The target is a universal stress protein from Thermodesulfobacteriota.

Target sequence: MQMTHILLPVDGSIHSKDATDYAVYLAKLSGARVTAVCCYEWCSNLYEVTQSAIDELKDKLRKNAEQIIDETKEKLAAAGIDYEAETVSGAPGVVLTKMIKSKEFDLVVMGSHGHSDIGGLFLGSITHKVLNKIYCPVLIVP

Starting minibinder sequence: SPEFERLARQLQDKIDRLAASGSPRDQKRARNLRQLLKQLTGLFGNGMMTVEEVEKVVARALQ

Structure prediction before any mutation:
């Protein structure tokens, strides 16, 4: 089997940073290209907070995703890896499942958990959703 | 951060109370506040919000 294209979901958590290191290692060994993706999502129905507070949170979420992608680009570029890196507005489970279903990727490398996952779970919520719809091997990095 | 954990628990307590309600309106409020808590946790964890900024948002959400 030839590994040619790795999907790397990132959210800035320690697990996703560790997953990035593994993706770099595997891409260097295989010559695979890497697509890094950071999803951000906003719920518009927070009527308990003012519209100005909502707009500030939306801006922070977008900037957070951009920062995560910029940091990931730096690692991939420094390692000489052929890469794409993008932010995507949408629910991470929906976005990632669609990308995996495209069959474009030979491997997904992702963290076991993200920032917002509840302690005590074996796998985080987004990782769980990815594993329910597998179309290629998935490397889970703890 | 003990300070963040305290604020997260306050918001989670409101979420739990709303989720226990039989009201469809309160169930929707609970879902929306769960999403807010997720977002605050991620932003704080990535250094994009201070605990003071989180506290202001939580205080408004608890009113």

All structures and binding effects described here are computed predictions, not experimental measurements.

The first mutant carries K28Q, in helix 2 of the binder, where Lys28 rests against target Asn45. Predicted binding is essentially unchanged, and the starting design remains the current lead. Gln28 makes no steady contact, and binder Gln39 loses its packing on target Trp42, suggesting that neither original contact matters much.

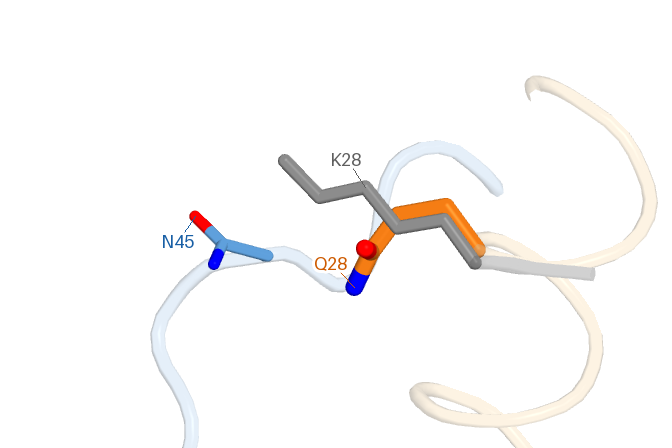
K28Q beside target Asn45, with the old side chain in gray, the new one in orange and the target in blue. Dashes in these pictures mark polar contacts in a single prediction; the description keeps to bonds found in a majority of the models.

K28H/M48E changes the same lysine along with binder Met48, a loop residue that lies against target Lys63 and Asn64 and hydrogen-bonds through its backbone to target Lys60. The modelled interface deteriorates sharply. The mutant cannot be placed reliably on the target, and this pair alone does not show which edit is responsible.

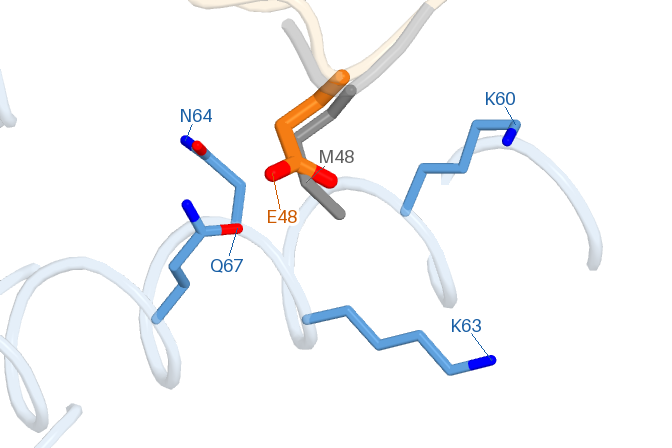
M48E with target Lys60, Lys63, Asn64 and Gln67.

L43V/G45N alters two residues of helix 2. Binder Leu43 sits among target Leu57, Lys60, Leu61 and Asn64, while Gly45 grazes target His115. The mutant is predicted to bind worse and has no dependable bound arrangement. A shorter, β-branched valine may fill the leucine's site poorly, although the glycine edit could also contribute.

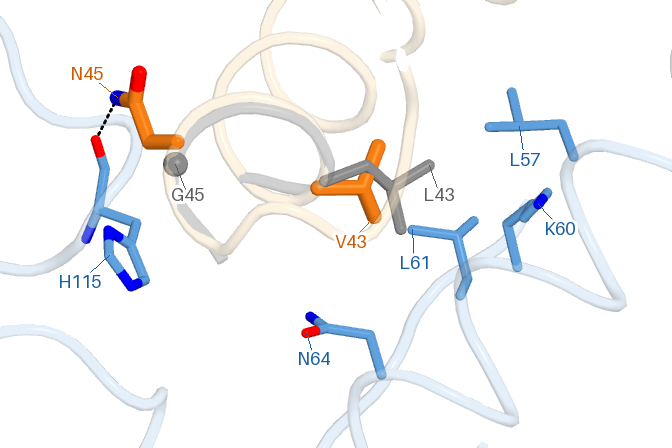
L43V/G45N with target Leu57, Lys60, Leu61, Asn64 and His115.

R25L/K38Y replaces binder Arg25, which has no steady partner, and Lys38, which leans on target Ser116. The model rates this mutant level with the current lead, and it is set aside. Leu25 remains unengaged, while Tyr38 keeps the packing and adds a hydrogen bond to target Ser116. That bond comes from the binder's backbone and makes no use of the tyrosine hydroxyl.

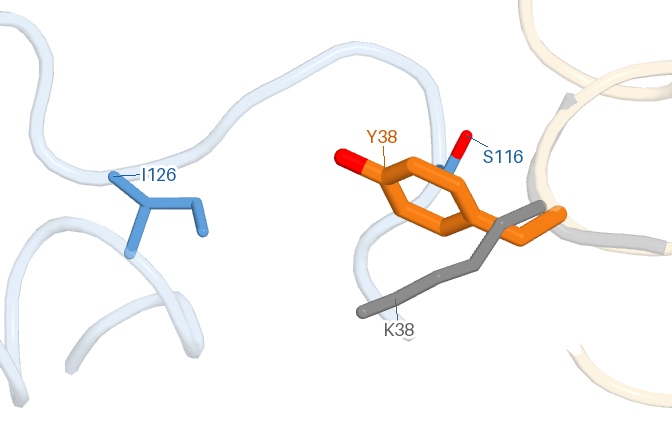
K38Y with target Ser116 and Ile126.

M48E is next made alone, replacing the methionine that meets target Lys60, Lys63 and Asn64. By the model, this mutant is far less likely to bind. No reliable complex emerges, and this edit is enough to account for the result of K28H/M48E. The nearby target lysines might seem to invite an acid, but a carboxylate here may lose contact with water without forming a well-aligned salt bridge.

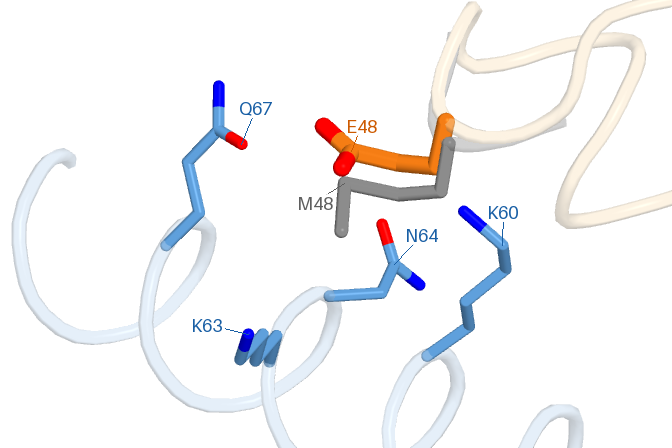
M48E alone, with target Lys60, Lys63, Asn64 and Gln67.

Q39L/L43I edits binder Gln39, which hydrogen-bonds to the backbone of target Glu41 and contacts target Trp42 and Leu61, together with Leu43 in its site around target Leu61. The pair is expected to hurt binding, and the binder's placement becomes uncertain. Leucine cannot supply the side-chain hydrogen bond, and isoleucine changes the shape presented to the target helix. Either could explain the loss.

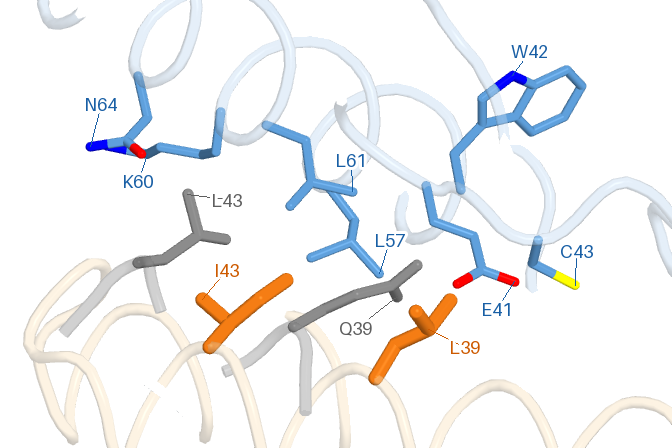
Q39L/L43I with target Glu41, Trp42, Leu57, Lys60, Leu61 and Asn64.

Q39N shortens that same glutamine, the partner of target Glu41, Trp42 and Leu61, by one methylene. The modelled interface improves greatly, and this mutant becomes the current lead. Asn39 retains the bond to the Glu41 backbone and the packing on Leu61. Binder Gln35 gains contact with target Glu41 and Trp42, and binder Lys14 forms a salt bridge with target Glu48, although the backbone bond from binder Met48 to target Lys60 is lost. The shorter amide plausibly lets helix 2 settle more snugly while satisfying the same backbone partner.

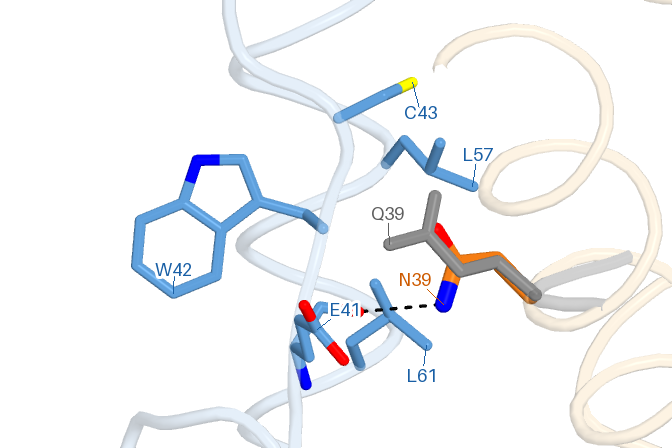
Q39N with target Glu41, Trp42, Cys43, Leu57 and Leu61.

On this background, R29K/L43F changes binder Arg29, which contacts target Tyr47 and pairs with target Glu48, and Leu43, now against target Lys60, Leu61 and Asn64. Predicted binding is much worse, with no trustworthy model of the complex. Phenylalanine may be too bulky for the site, or lysine may not reproduce the arginine's reach, but the two effects cannot be separated.

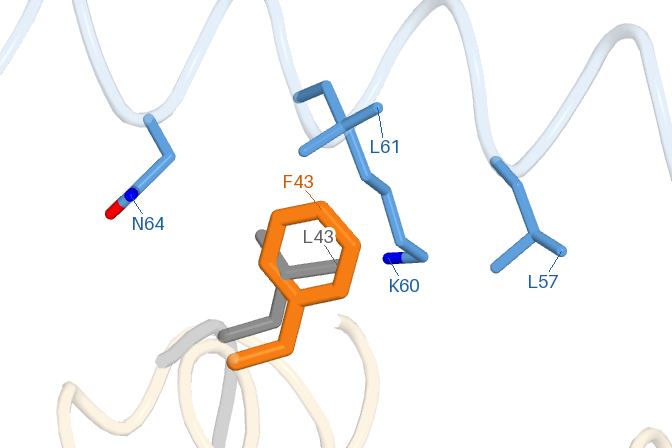
L43F with target Leu57, Lys60, Leu61 and Asn64.

R60Q lies in helix 3, where binder Arg60 only brushes target Glu48 and Thr50. The mutant is predicted to bind better, so the edit is carried forward. Gln60 packs against target Val49 and hydrogen-bonds to both the backbone and side chain of target Thr50. Elsewhere, binder Met48 regains its bond to target Lys60 and binder Met49 reaches target Leu57, while some packing on target Leu46 and Trp42 is lost. An amide, able to both donate and accept hydrogen bonds, appears to suit this target loop better than the long arginine.

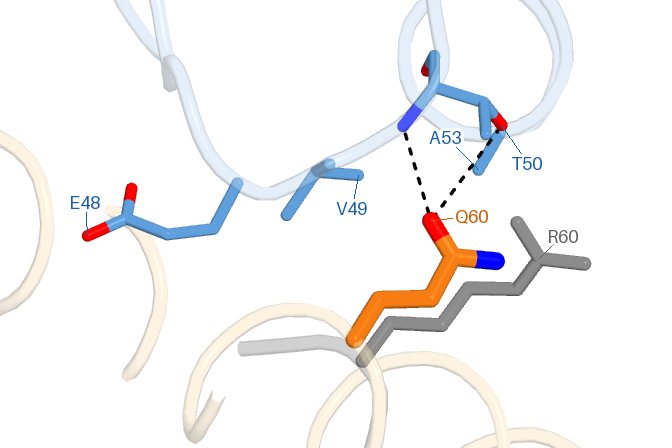
R60Q with target Glu48, Val49, Thr50 and Ala53.

F44Y adds a hydroxyl to binder Phe44, which makes no lasting contact with the target. The prediction hardly moves, and the current lead stands. Tyr44 likewise finds no partner, which probably explains the result, and the loss of contact between binder Thr41 and target Ser116 has no evident cost.

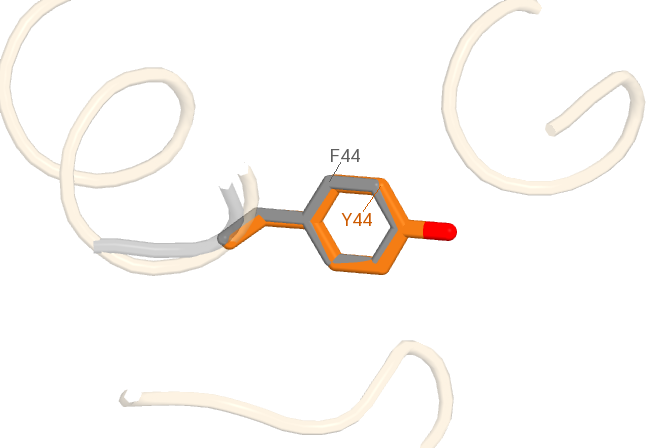
F44Y, with no target residue near enough to be drawn.

A61M enlarges binder Ala61, a helix 3 residue at the fringe of target Glu48 and Val49. The edit is expected neither to help nor to hurt and is not kept. Met61 lies against both residues, but binder Lys14 loses its salt bridge and binder Gln60 its bond to the target Thr50 backbone. The added packing may simply offset the lost polar contacts.

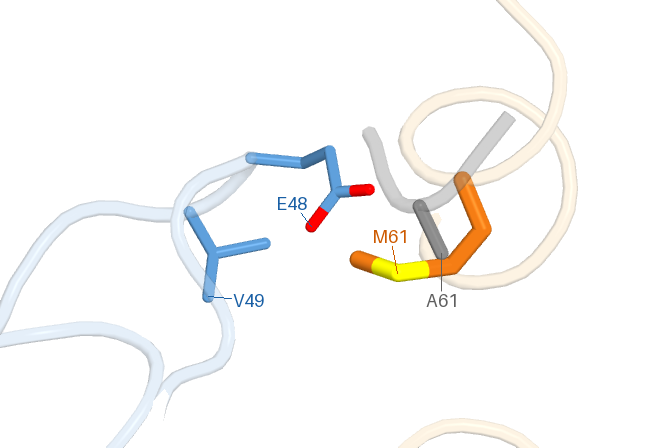
A61M with target Glu48 and Val49.

M48A/Q63S trims binder Met48, in contact with target Lys60, Lys63 and Asn64, and the terminal Gln63, which skims target Glu48. The modelled interface improves, and both edits join the current lead. Ala48 touches only target Asn64, and Ser63 stays peripheral. Binder Asn32 gains packing on target Asn45, while binder Asn46 loses a hydrogen bond to target Asn64. A small neutral residue may suit the binder's loop, but the contacts do not clearly explain the gain, and neither edit is tested alone.

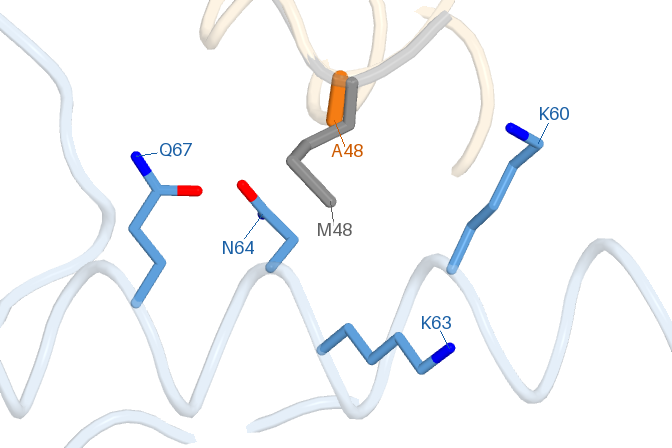
M48A with target Lys60, Lys63, Asn64 and Gln67.

N32R replaces binder Asn32, which lies against target Cys43 and Asn45 and hydrogen-bonds to the backbone of the latter. The mutant is predicted to bind about as well as the current lead, which is retained. Arg32 preserves both interactions with Asn45 but leaves Cys43, and binder Leu33 picks up target Leu46. Keeping the backbone bond may be what makes so different a side chain tolerable.

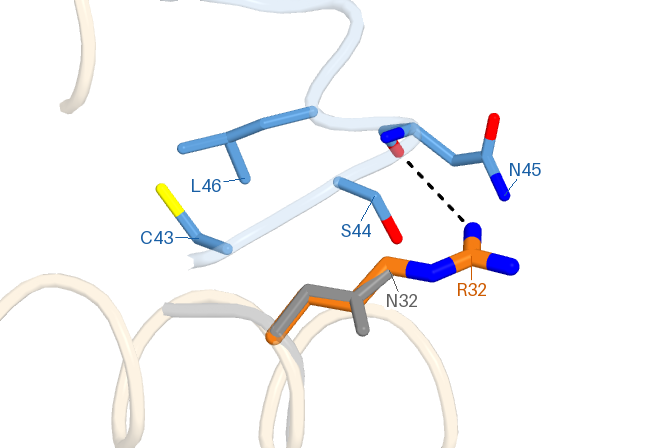
N32R with target Cys43, Ser44, Asn45 and Leu46.

Q12M/T41A combines edits at binder Gln12, a helix 1 residue without a steady partner, and Thr41, which rests on target Ser116. Modelled binding stays much the same, and neither edit is adopted. Met12 just reaches target Phe122, Ala41 contacts target Ile118 instead of Ser116, and binder Asn32 loses its packing on target Asn45. These exchanges appear to be of little net value.

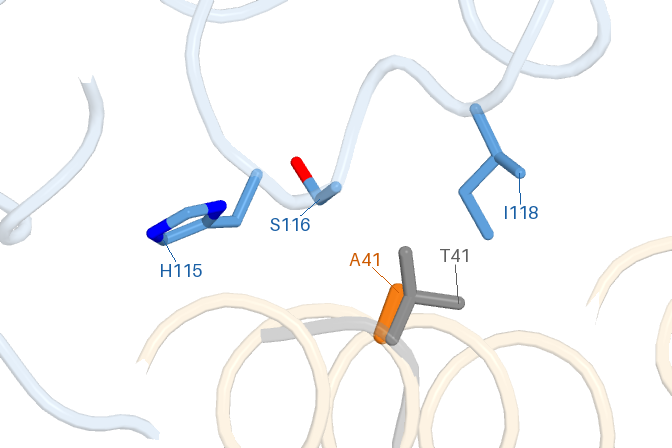
T41A with target His115, Ser116 and Ile118.

K28L returns to binder Lys28, by now only in glancing contact with target Asn45. No appreciable change in binding is predicted, so the lysine stays. Leu28 has no steady contact, like the earlier glutamine, consistent with a position that contributes little.

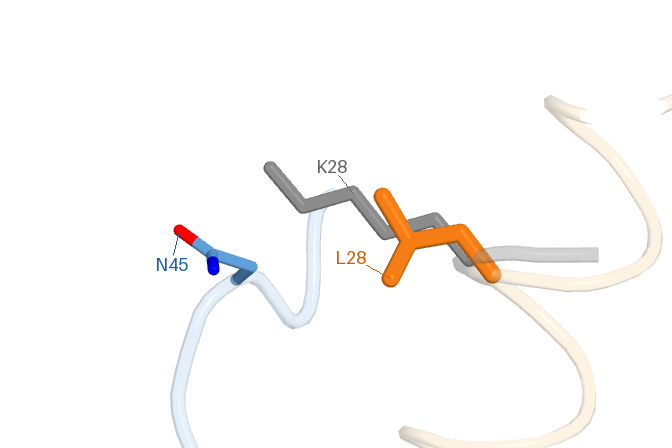
K28L with target Asn45.

Q60W puts an indole in place of binder Gln60, which contacts target Val49 and hydrogen-bonds to target Thr50. This mutant is less likely to bind, by the model, and is dropped. Trp60 rests on Thr50 without the glutamine's hydrogen bonds, although binder Asn46 recovers its bond to target Asn64. Bulk seems a poor substitute for polar pairing with this loop.

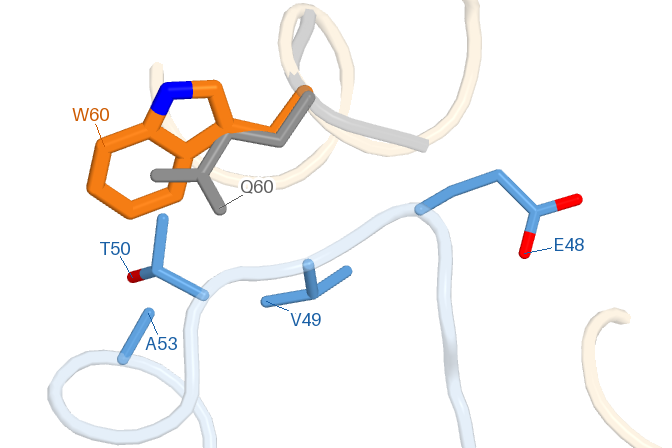
Q60W with target Glu48, Val49, Thr50 and Ala53.

N46H changes binder Asn46, at the end of helix 2, which hydrogen-bonds to target His115 and the target Asp11 backbone while nestling against target Gly12, Asn64 and His115. The modelled interface deteriorates, and the asparagine is kept. His46 instead bonds to target Asn64 and packs against it and target Ile68. Binder Asn39 gains a bond to the target Cys43 backbone, but binder Asn32 and Met49 lose packing on target Asn45 and Leu57, respectively. The larger ring probably cannot bridge the two target loops as the amide does.

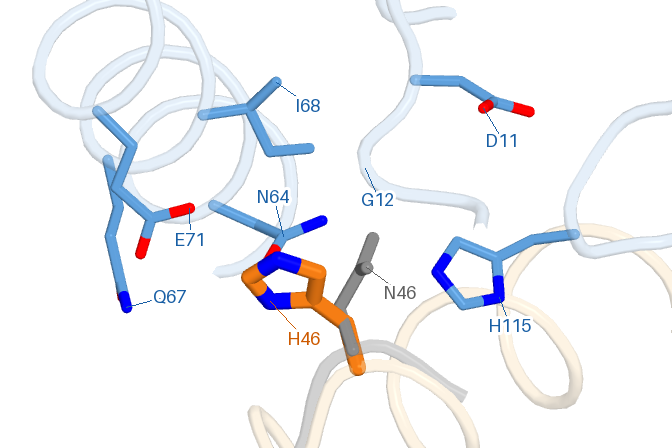
N46H with target Asp11, Gly12, Asn64, Ile68 and His115.

The best design overall carries Q39N/M48A/R60Q/Q63S and is predicted to bind far better than the start, with a confidently modelled interface.

Final sequence: SPEFERLARQLQDKIDRLAASGSPRDQKRARNLRQLLKNLTGLFGNGAMTVEEVEKVVAQALS

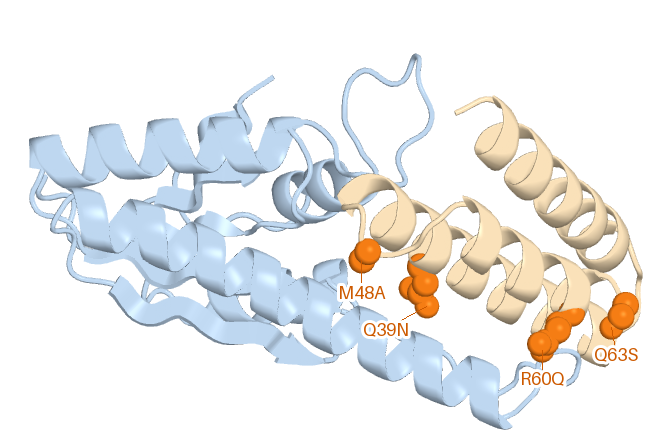
The final complex, with the target in pale blue, the binder in pale orange and the side chains that differ from the start as orange spheres.

For this target, the predictions favor a binder that offers amides of the right length to the backbone of the target's loops. Binder Asn39 pairs with target Glu41, binder Asn46 with target Asp11 and the His115 side chain, and binder Gln60 with target Thr50. Binder position 32 also reaches the backbone, at target Asn45, but accepts either asparagine or arginine. Against the target helix, binder Leu43 and Met49 provide nonpolar packing, with a neutral residue, alanine in the best design, at position 48. Salt bridges from binder Lys14 and Arg29 to target Glu48, and from binder Glu53 to target Lys60, complete the modelled interface, though none is tested in isolation.

In the binder, the predictions disfavor glutamate at 48, histidine at 46, and tryptophan or arginine at 60, and they strongly prefer asparagine to glutamine at 39. Leu43 is best left in place, since every mutant that replaces it is predicted to bind worse, albeit always with a second edit present. The substitutions tried at binder positions 12, 25, 38, 41, 44 and 61, like glutamine or leucine at 28, offer no predicted advantage, even where they add contacts.